A glutamate on a short helix sat at the heart of this site on a Rieske domain-containing protein, with every binding loop of an antibody's heavy chain reaching toward it. That antibody fragment, an Fv, was edited step by step, each time starting from the running best. All structures and outcomes here were computed, so any change in binding is a prediction rather than a measurement.

The target sequence: MPWIKVAKTADIPDGEIHTISVEGKKMAVAHIGSEFFAIDDICTHAQCSLGEGSLVGQEVECPCHGSRFDVKSGSVRFLPATVPVKTYSLKVEGEDILVEI

The starting antibody: VH: EVQLLESGGGLVQPGGSLRLSCAASGFTVSRHSMSWVRQAPGKGLEWVSSILKSLGDTYYADSVKGRFTISRDNSKNTLYLQMNSLRAEDTAVYYCARDPKRYGIPGHGLDVWGQGTTVTVSS VL: QAVLTQPASLSASPGASASLTCTLRSGFSVGDFLIYWYQQKPGSPPQYLLRYLSDSNKQQGSGVPSRFSGSKDASANAGILLISGLQSEDEADYYCMIMDSNIWVFGGGTKLTVL

The predicted pose of the binder on its target:
Amino acid sequence: MPWIKVAKTADIPDGEIHTISVEGKKMAVAHIGSEFFAIDDICTHAQCSLGEGSLVGQEVECPCHGSRFDVKSGSVRFLPATVPVKTYSLKVEGEDILVEI
Amino acid sequence: EVQLLESGGGLVQPGGSLRLSCAASGFTVSRHSMSWVRQAPGKGLEWVSSILKSLGDTYYADSVKGRFTISRDNSKNTLYLQMNSLRAEDTAVYYCARDPKRYGIPGHGLDVWGQGTTVTVSS
Amino acid sequence: QAVLTQPASLSASPGASASLTCTLRSGFSVGDFLIYWYQQKPGSPPQYLLRYLSDSNKQQGSGVPSRFSGSKDASANAGILLISGLQSEDEADYYCMIMDSNIWVFGGGTKLTVL
Repeated sequence: MPWIKVAKTADIPDGEIHTISVEGKKMAVAHIGSEFFAIDDICTHAQCSLGEGSLVGQEVECPCHGSRFDVKSGSVRFLPATVPVKTYSLKVEGEDILVEI
Repeated sequence: EVQLLESGGGLVQPGGSLRLSCAASGFTVSRHSMSWVRQAPGKGLEWVSSILKSLGDTYYADSVKGRFTISRDNSKNTLYLQMNSLRAEDTAVYYCARDPKRYGIPGHGLDVWGQGTTVTVSS
Repeated sequence: QAVLTQPASLSASPGASASLTCTLRSGFSVGDFLIYWYQQKPGSPPQYLLRYLSDSNKQQGSGVPSRFSGSKDASANAGILLISGLQSEDEADYYCMIMDSNIWVFGGGTKLTVL
């Protein structure tokens, strides 16, 4: 799987989660402390954008129905979602954020 | 302190155009989802349009789709609503409002509202 | 699409409680939605009061008195705003709001009269 640059680290400030688009695919990238995490942007409950949600600890809250997902594992933490979100391998090289698709 | 200040309202004839502005202070407009909400005289609140923070995707109420355009100018920290082909039913107070996304705080919808600017569409 | 219905008016006495309902259209389950509540006084913009998903997932707005609280009535498919110990300054219009498919949806509003 190729590594693709999806953003610069400065594009996603600490404590924020943002939707990015790479080759027509939307992902949400979260910046928490010194780490970045990549998940699918689409909430598994009602298909709202997770990159438009709120970041609480290591969890993202979907803006539509309040489902929460752990951004590292993709696991559901709060209903109503019952299906985990897909995660992507991510690395930082210099100022670039790369994701393995 | 976080503040929103709308301007650009006024009296316009049907079929005319106006551009509303929403000057933001105390935060960066492009870091948040922003919305326009209107209220006709004596009526309830009606969502008009939103622009999302990350990719700038835009959404419109069916009643304004094709006629209104939401945008932002990051250099001026300002949200806009371009209103074309205005109709009498567009007469309302127009509010801009912020949907904040801050670490450690669950989403609480539209938390900061401007004072509103009045648009009157009349012959 | 989701639709929120609120009674147009409600009256209650000072010191009593008011229960304001926000009914979600059939085909949508109120249990699945974050319900946001706003207060609007004449001549002023709306002010955020609180949001409610469940007892374990709720938030009071900054400076909002604890006598304002949210809940849900699953059998009525409705969000509820409870205002206890009613005071004259609680006389206002009250709106519920949800996000559905990345757009905001408001209820029609309830005018609360305290007399």

Numbering runs sequentially along each chain, with no antibody scheme applied. The glutamate was target E52, contacted by heavy-chain S33, L52, K53, S54 and K101. Heavy-chain R31 and D57 formed salt bridges with target E16 and K26, respectively, while the CDR-H3 loop lay along target L55 to G57. The light chain covered target P63 to G66.

Step 1 paired heavy-chain I105L with light-chain N57I and ranked far worse than the start. Position 105, in CDR-H3, only grazed the target with either side chain, and position 57, in CDR-L2, still rested against target F78. Elsewhere, heavy-chain S54, Y103 and G107 lost hydrogen bonds to target H18, G57 and E61. A shift in the overall fit may have been responsible, though neither swap could be singled out.

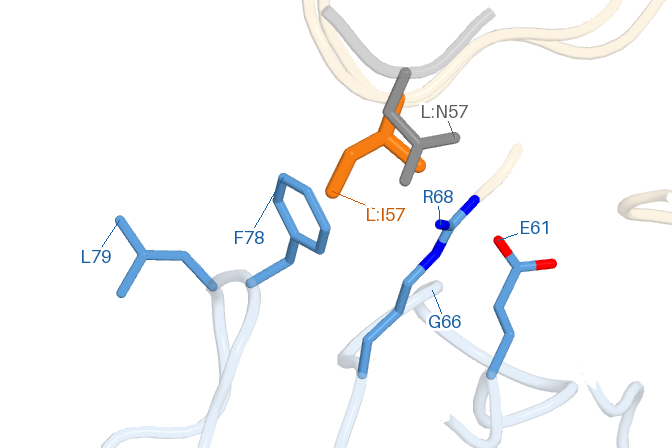
Light-chain N57I, with the old side chain in gray, the new one in orange, and target E61, G66, R68, F78 and L79 in blue. Here and below, any dashes link polar atoms that lie close in one sampled model; the text goes by what most predictions agree on, which may be fewer bonds.

In step 2, heavy-chain I105R and light-chain M99L left the ranking about the same. The arginine stayed on the fringe of the interface, and the leucine in CDR-L3 sat against target P63 and C64, as the similarly greasy methionine had. Heavy-chain Y103 let go of target G57 without an evident net cost. Neither swap was kept.

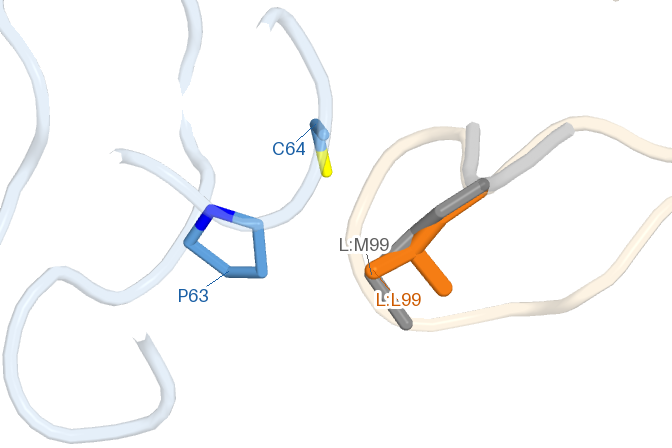
Light-chain M99L beside target P63 and C64.

Light-chain F33Y, in step 3, ranked about level with the start and was set aside. Either ring in this CDR-L1 position leaned on target H65, and the added hydroxyl found no hydrogen-bond partner on the target.

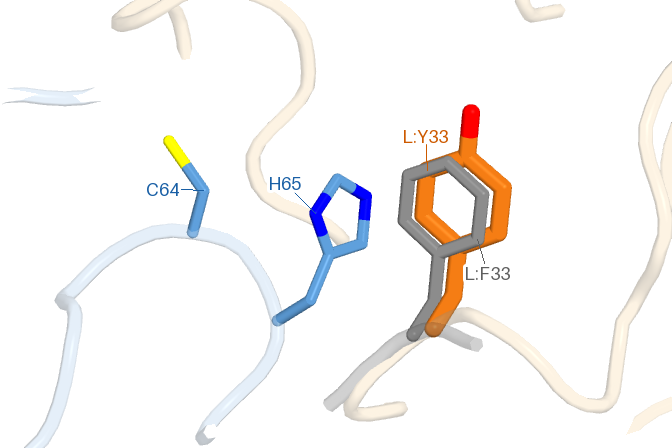
Light-chain F33Y with target C64 and H65.

Step 4 made the single swap heavy-chain G104N, which ranked better and became the running best. The glycine in CDR-H3 had formed a backbone-to-backbone hydrogen bond with target L55. Asparagine preserved it and added a bond to the backbone of target G57. A short amide is well suited to exposed peptide groups, so that extra link was the likely source of the gain.

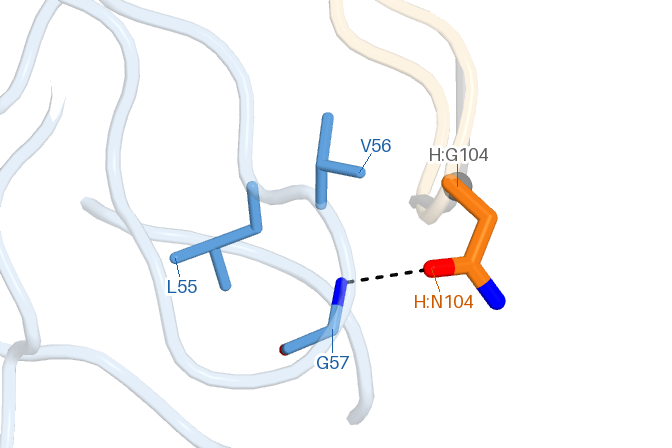
Heavy-chain G104N along target L55, V56 and G57.

With heavy-chain K53Y and R102I, step 5 ranked about the same as the running best. In CDR-H2, the lysine had bonded to the backbones of target I17 and G51. Tyrosine held on to I17 and E52 but traded the G51 bond for packing against target H18, perhaps an even exchange. Position 102 in CDR-H3 merely brushed target L55 before and after. Both swaps were dropped.

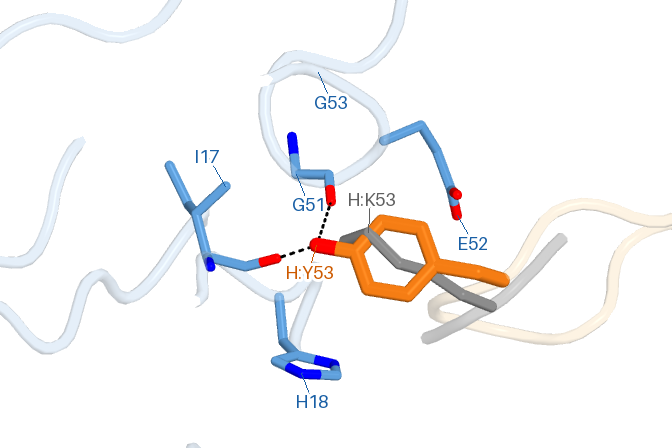
Heavy-chain K53Y among target I17, H18, G51, E52 and G53.

Step 6 tried heavy-chain Y103R and I105N, and the design ranked worse. The tyrosine had lain against target G15, L55 and G57 and bonded to the G57 backbone. Arginine turned toward target D14 and G15 instead, while the asparagine gained a backbone bond with target L55. Losing the broad ring plausibly outweighed the new bonds, although the pairing left that uncertain. The running best stood.

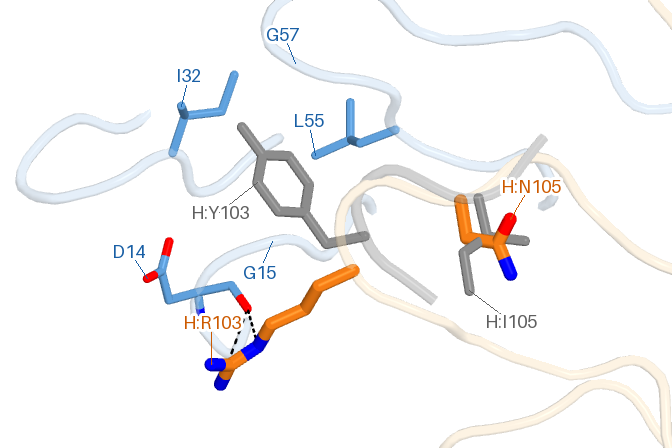
Heavy-chain Y103R and I105N with target D14, G15, I32, L55 and G57.

Light-chain D32Y and F33Q came together in step 7 and made no real difference to the ranking. In CDR-L1, position 32 moved from target H45 to P80. Glutamine replaced the ring's packing on target H65 with hydrogen bonds to that histidine and the C64 backbone. This patch seemed to accept polar as well as aromatic partners, but the pair was not carried forward.

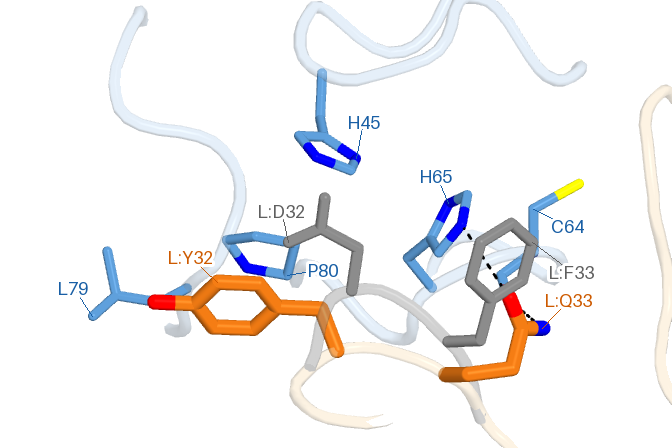
Light-chain D32Y and F33Q near target H45, C64, H65, L79 and P80.

Step 8 combined heavy-chain R102K with I105E and ranked better, so both joined N104 in the running best. Old and new side chains alike only skimmed the target, around S54 to V56. Elsewhere, heavy-chain L55 gained packing on target K26, and heavy-chain S54 lost a backbone bond to target E52. These contacts did not explain the improvement, and neither swap was tested alone.

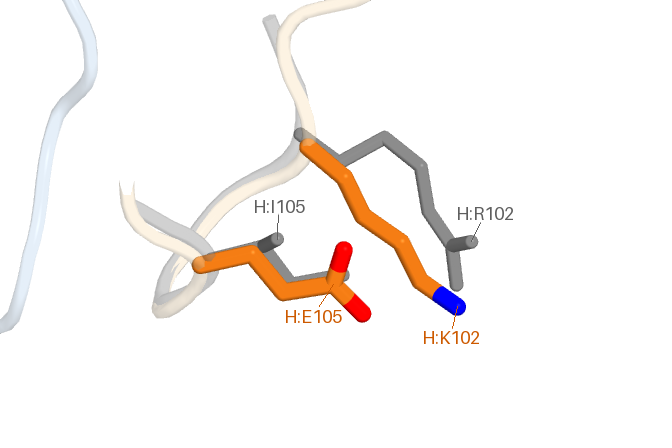
Heavy-chain I105E and R102K, with no target residue close enough to be drawn.

For step 9, light-chain L53K ranked on a par with the running best and was not adopted. The CDR-L2 leucine had touched target G66, whereas lysine reached the backbones of target H65 and L79 with hydrogen bonds. Such bonds may only have repaid the lost packing and the cost of drawing a charged group out of water.

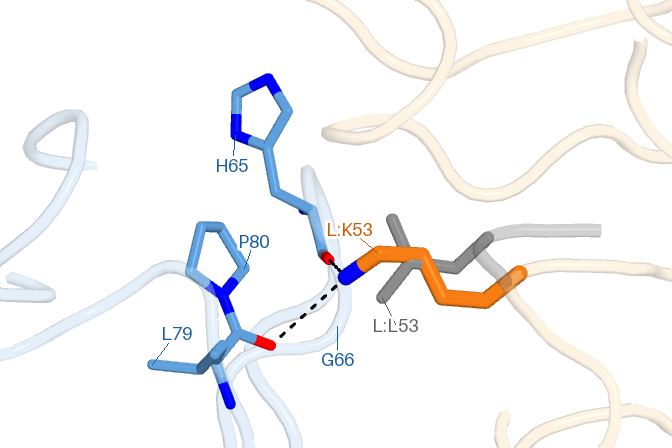
Light-chain L53K beside target H65, G66, L79 and P80.

Heavy-chain L52F and K101V, the swaps of step 10, ranked worse and were discarded. Phenylalanine in CDR-H2 met target E52 much as leucine had. In CDR-H3, the lysine had lain along target G53 and S54, but valine touched E16 instead, and heavy-chain Y103 came away from target L55 and G57. A short, branched residue may have reshaped the loop, though the phenylalanine could also have contributed.

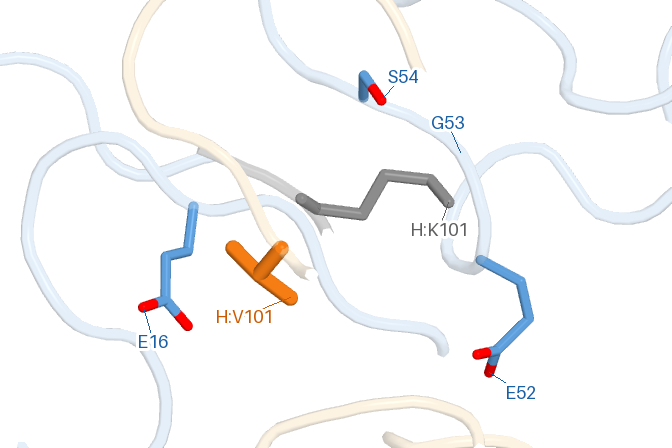
Heavy-chain K101V with target E16, E52, G53 and S54.

Step 11 introduced heavy-chain K101T and N104G, and it ranked far worse. Threonine found no lasting contact to replace the lysine's with target G53 and S54. Glycine lost the asparagine's bonds to target L55 and G57, and neighboring heavy-chain Y103 lost its G57 bond too. Undoing step 4 probably accounted for part of the drop, and shortening position 101 may have deepened it. K101 and N104 stayed.

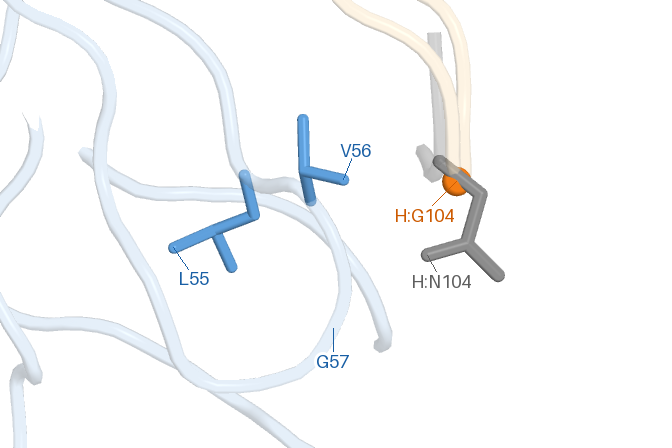
Heavy-chain N104G along target L55, V56 and G57.

In step 12, heavy-chain K101Y with Y103T ranked worse than the running best. The new tyrosine went to target E16 and I17, bonding to the I17 backbone and leaving G53 and S54 behind. Threonine at 103 retained only the contact with target G15. Both positions had withdrawn from the target's G53 to G57 stretch, which suggested that a ring elsewhere in the loop was no substitute. Neither swap survived.

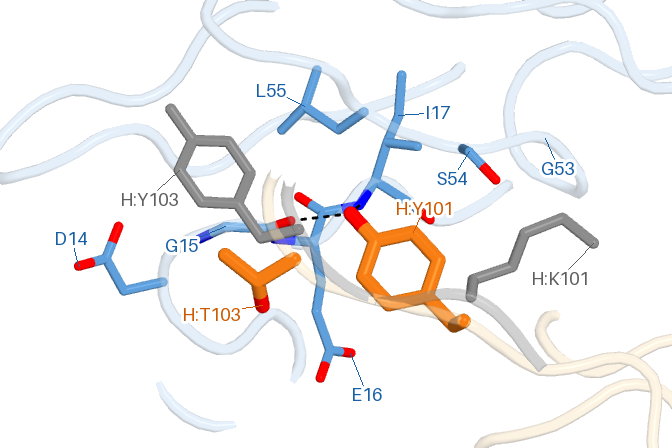
Heavy-chain K101Y and Y103T with target D14 to I17 and G53 to L55.

Step 13 brought in heavy-chain L55Y and light-chain L53Q, a pair that ranked worse and was left behind. The tyrosine in CDR-H2 kept the leucine's contacts with target T19 and K26, exchanged I20 for S21, and bonded to the S21 backbone. Glutamine gave up target G66 for a bond to the H65 backbone. Meanwhile, light-chain N102 lost its bond to target S49. The mixed changes pointed to no clear cause.

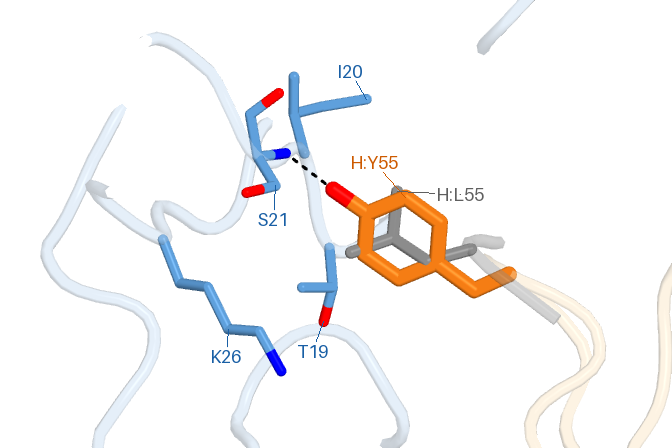
Heavy-chain L55Y over target T19, I20, S21 and K26.

Light-chain L34I and L53K made up step 14, which ranked better and became the running best. Isoleucine in CDR-L1 covered target H65 and G66, as leucine had, while lysine exchanged G66 packing for a bond to the H65 backbone. Light-chain D32 shifted from target H45 to P80. Because L53K alone had changed little in step 9, the isoleucine appeared to matter, by itself or together with the lysine. Its different branching may have fitted this surface more closely.

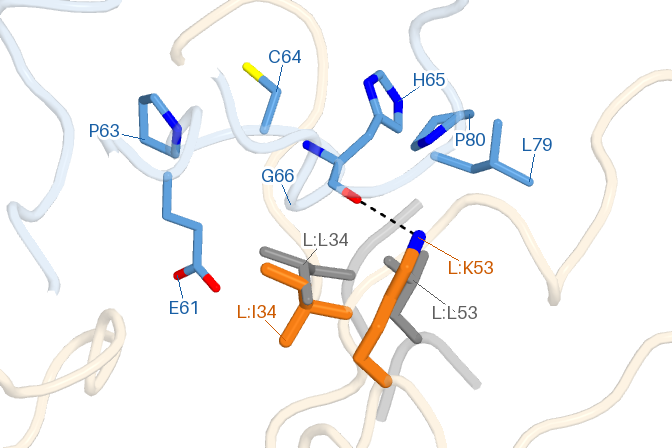
Light-chain L34I and L53K with target E61, P63 to G66, L79 and P80.

Step 15 tested light-chain I34L and M99L, and the result ranked worse. Leucine at 34 touched target G66 but no longer H65, and light-chain D32 slipped off target P80. Position 99 stayed on target P63 and C64. Since M99L had been part of a neutral pair in step 2, the reversal at 34 was the likelier cause. I34 and M99 were retained.

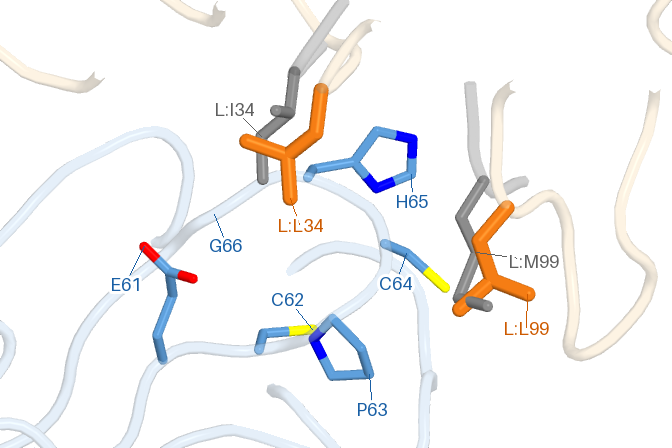
Light-chain I34L and M99L along target E61 to G66.

With heavy-chain R31Y and light-chain D32L, step 16 ranked worse and was not kept. The CDR-H1 arginine had rested on target P13 and formed a salt bridge with E16, whereas the uncharged tyrosine made no stable contact. Leucine simply took over the aspartate's place against target P80. The broken charge pair was the most plausible explanation, though it was not isolated.

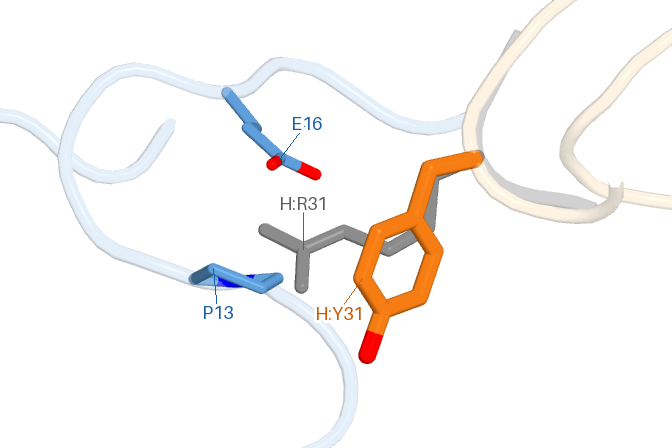
Heavy-chain R31Y beside target P13 and E16.

The overall best was the design from step 14, carrying heavy-chain R102K, G104N and I105E along with light-chain L34I and L53K. It ranked far better than the start, and its interface was predicted with confidence.

Its sequence: VH: EVQLLESGGGLVQPGGSLRLSCAASGFTVSRHSMSWVRQAPGKGLEWVSSILKSLGDTYYADSVKGRFTISRDNSKNTLYLQMNSLRAEDTAVYYCARDPKKYNEPGHGLDVWGQGTTVTVSS VL: QAVLTQPASLSASPGASASLTCTLRSGFSVGDFIIYWYQQKPGSPPQYLLRYKSDSNKQQGSGVPSRFSGSKDASANAGILLISGLQSEDEADYYCMIMDSNIWVFGGGTKLTVL

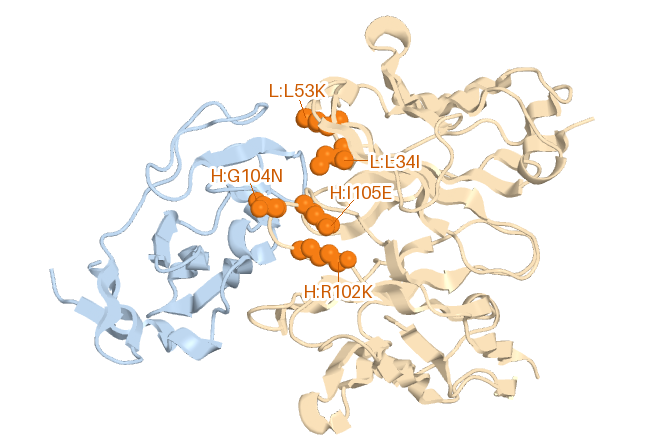
The whole final complex, with the target in pale blue, the antibody in pale orange, and side chains that differ from the start as orange spheres.

The predictions favored a binder that surrounded target E52 with heavy-chain S33, L52, K53 and S54, mixing hydrogen bonds with packing. Complementary charges flanked that core: heavy-chain R31 for target E16, heavy-chain D57 for target K26, and light-chain R51 for target E61. Along target G53 to G57, they favored a long lysine at heavy-chain 101, an aromatic ring at 103 and a small amide at 104, the only swap that improved the ranking on its own. Lysine at heavy-chain 102 and glutamate at 105 helped as a pair, for reasons the contacts left open.

Around target H65, the preferred combination was a branched isoleucine at light-chain 34 with a backbone-bonding lysine at 53, while light-chain 33 was more forgiving. Designs that replaced heavy-chain R31, K101 or Y103 all ranked worse, although each carried a second swap. The predictions argued against breaking the salt bridge to target E16, pulling CDR-H3 away from target L55 and G57, or assuming that a new hydrogen bond would make up for lost packing.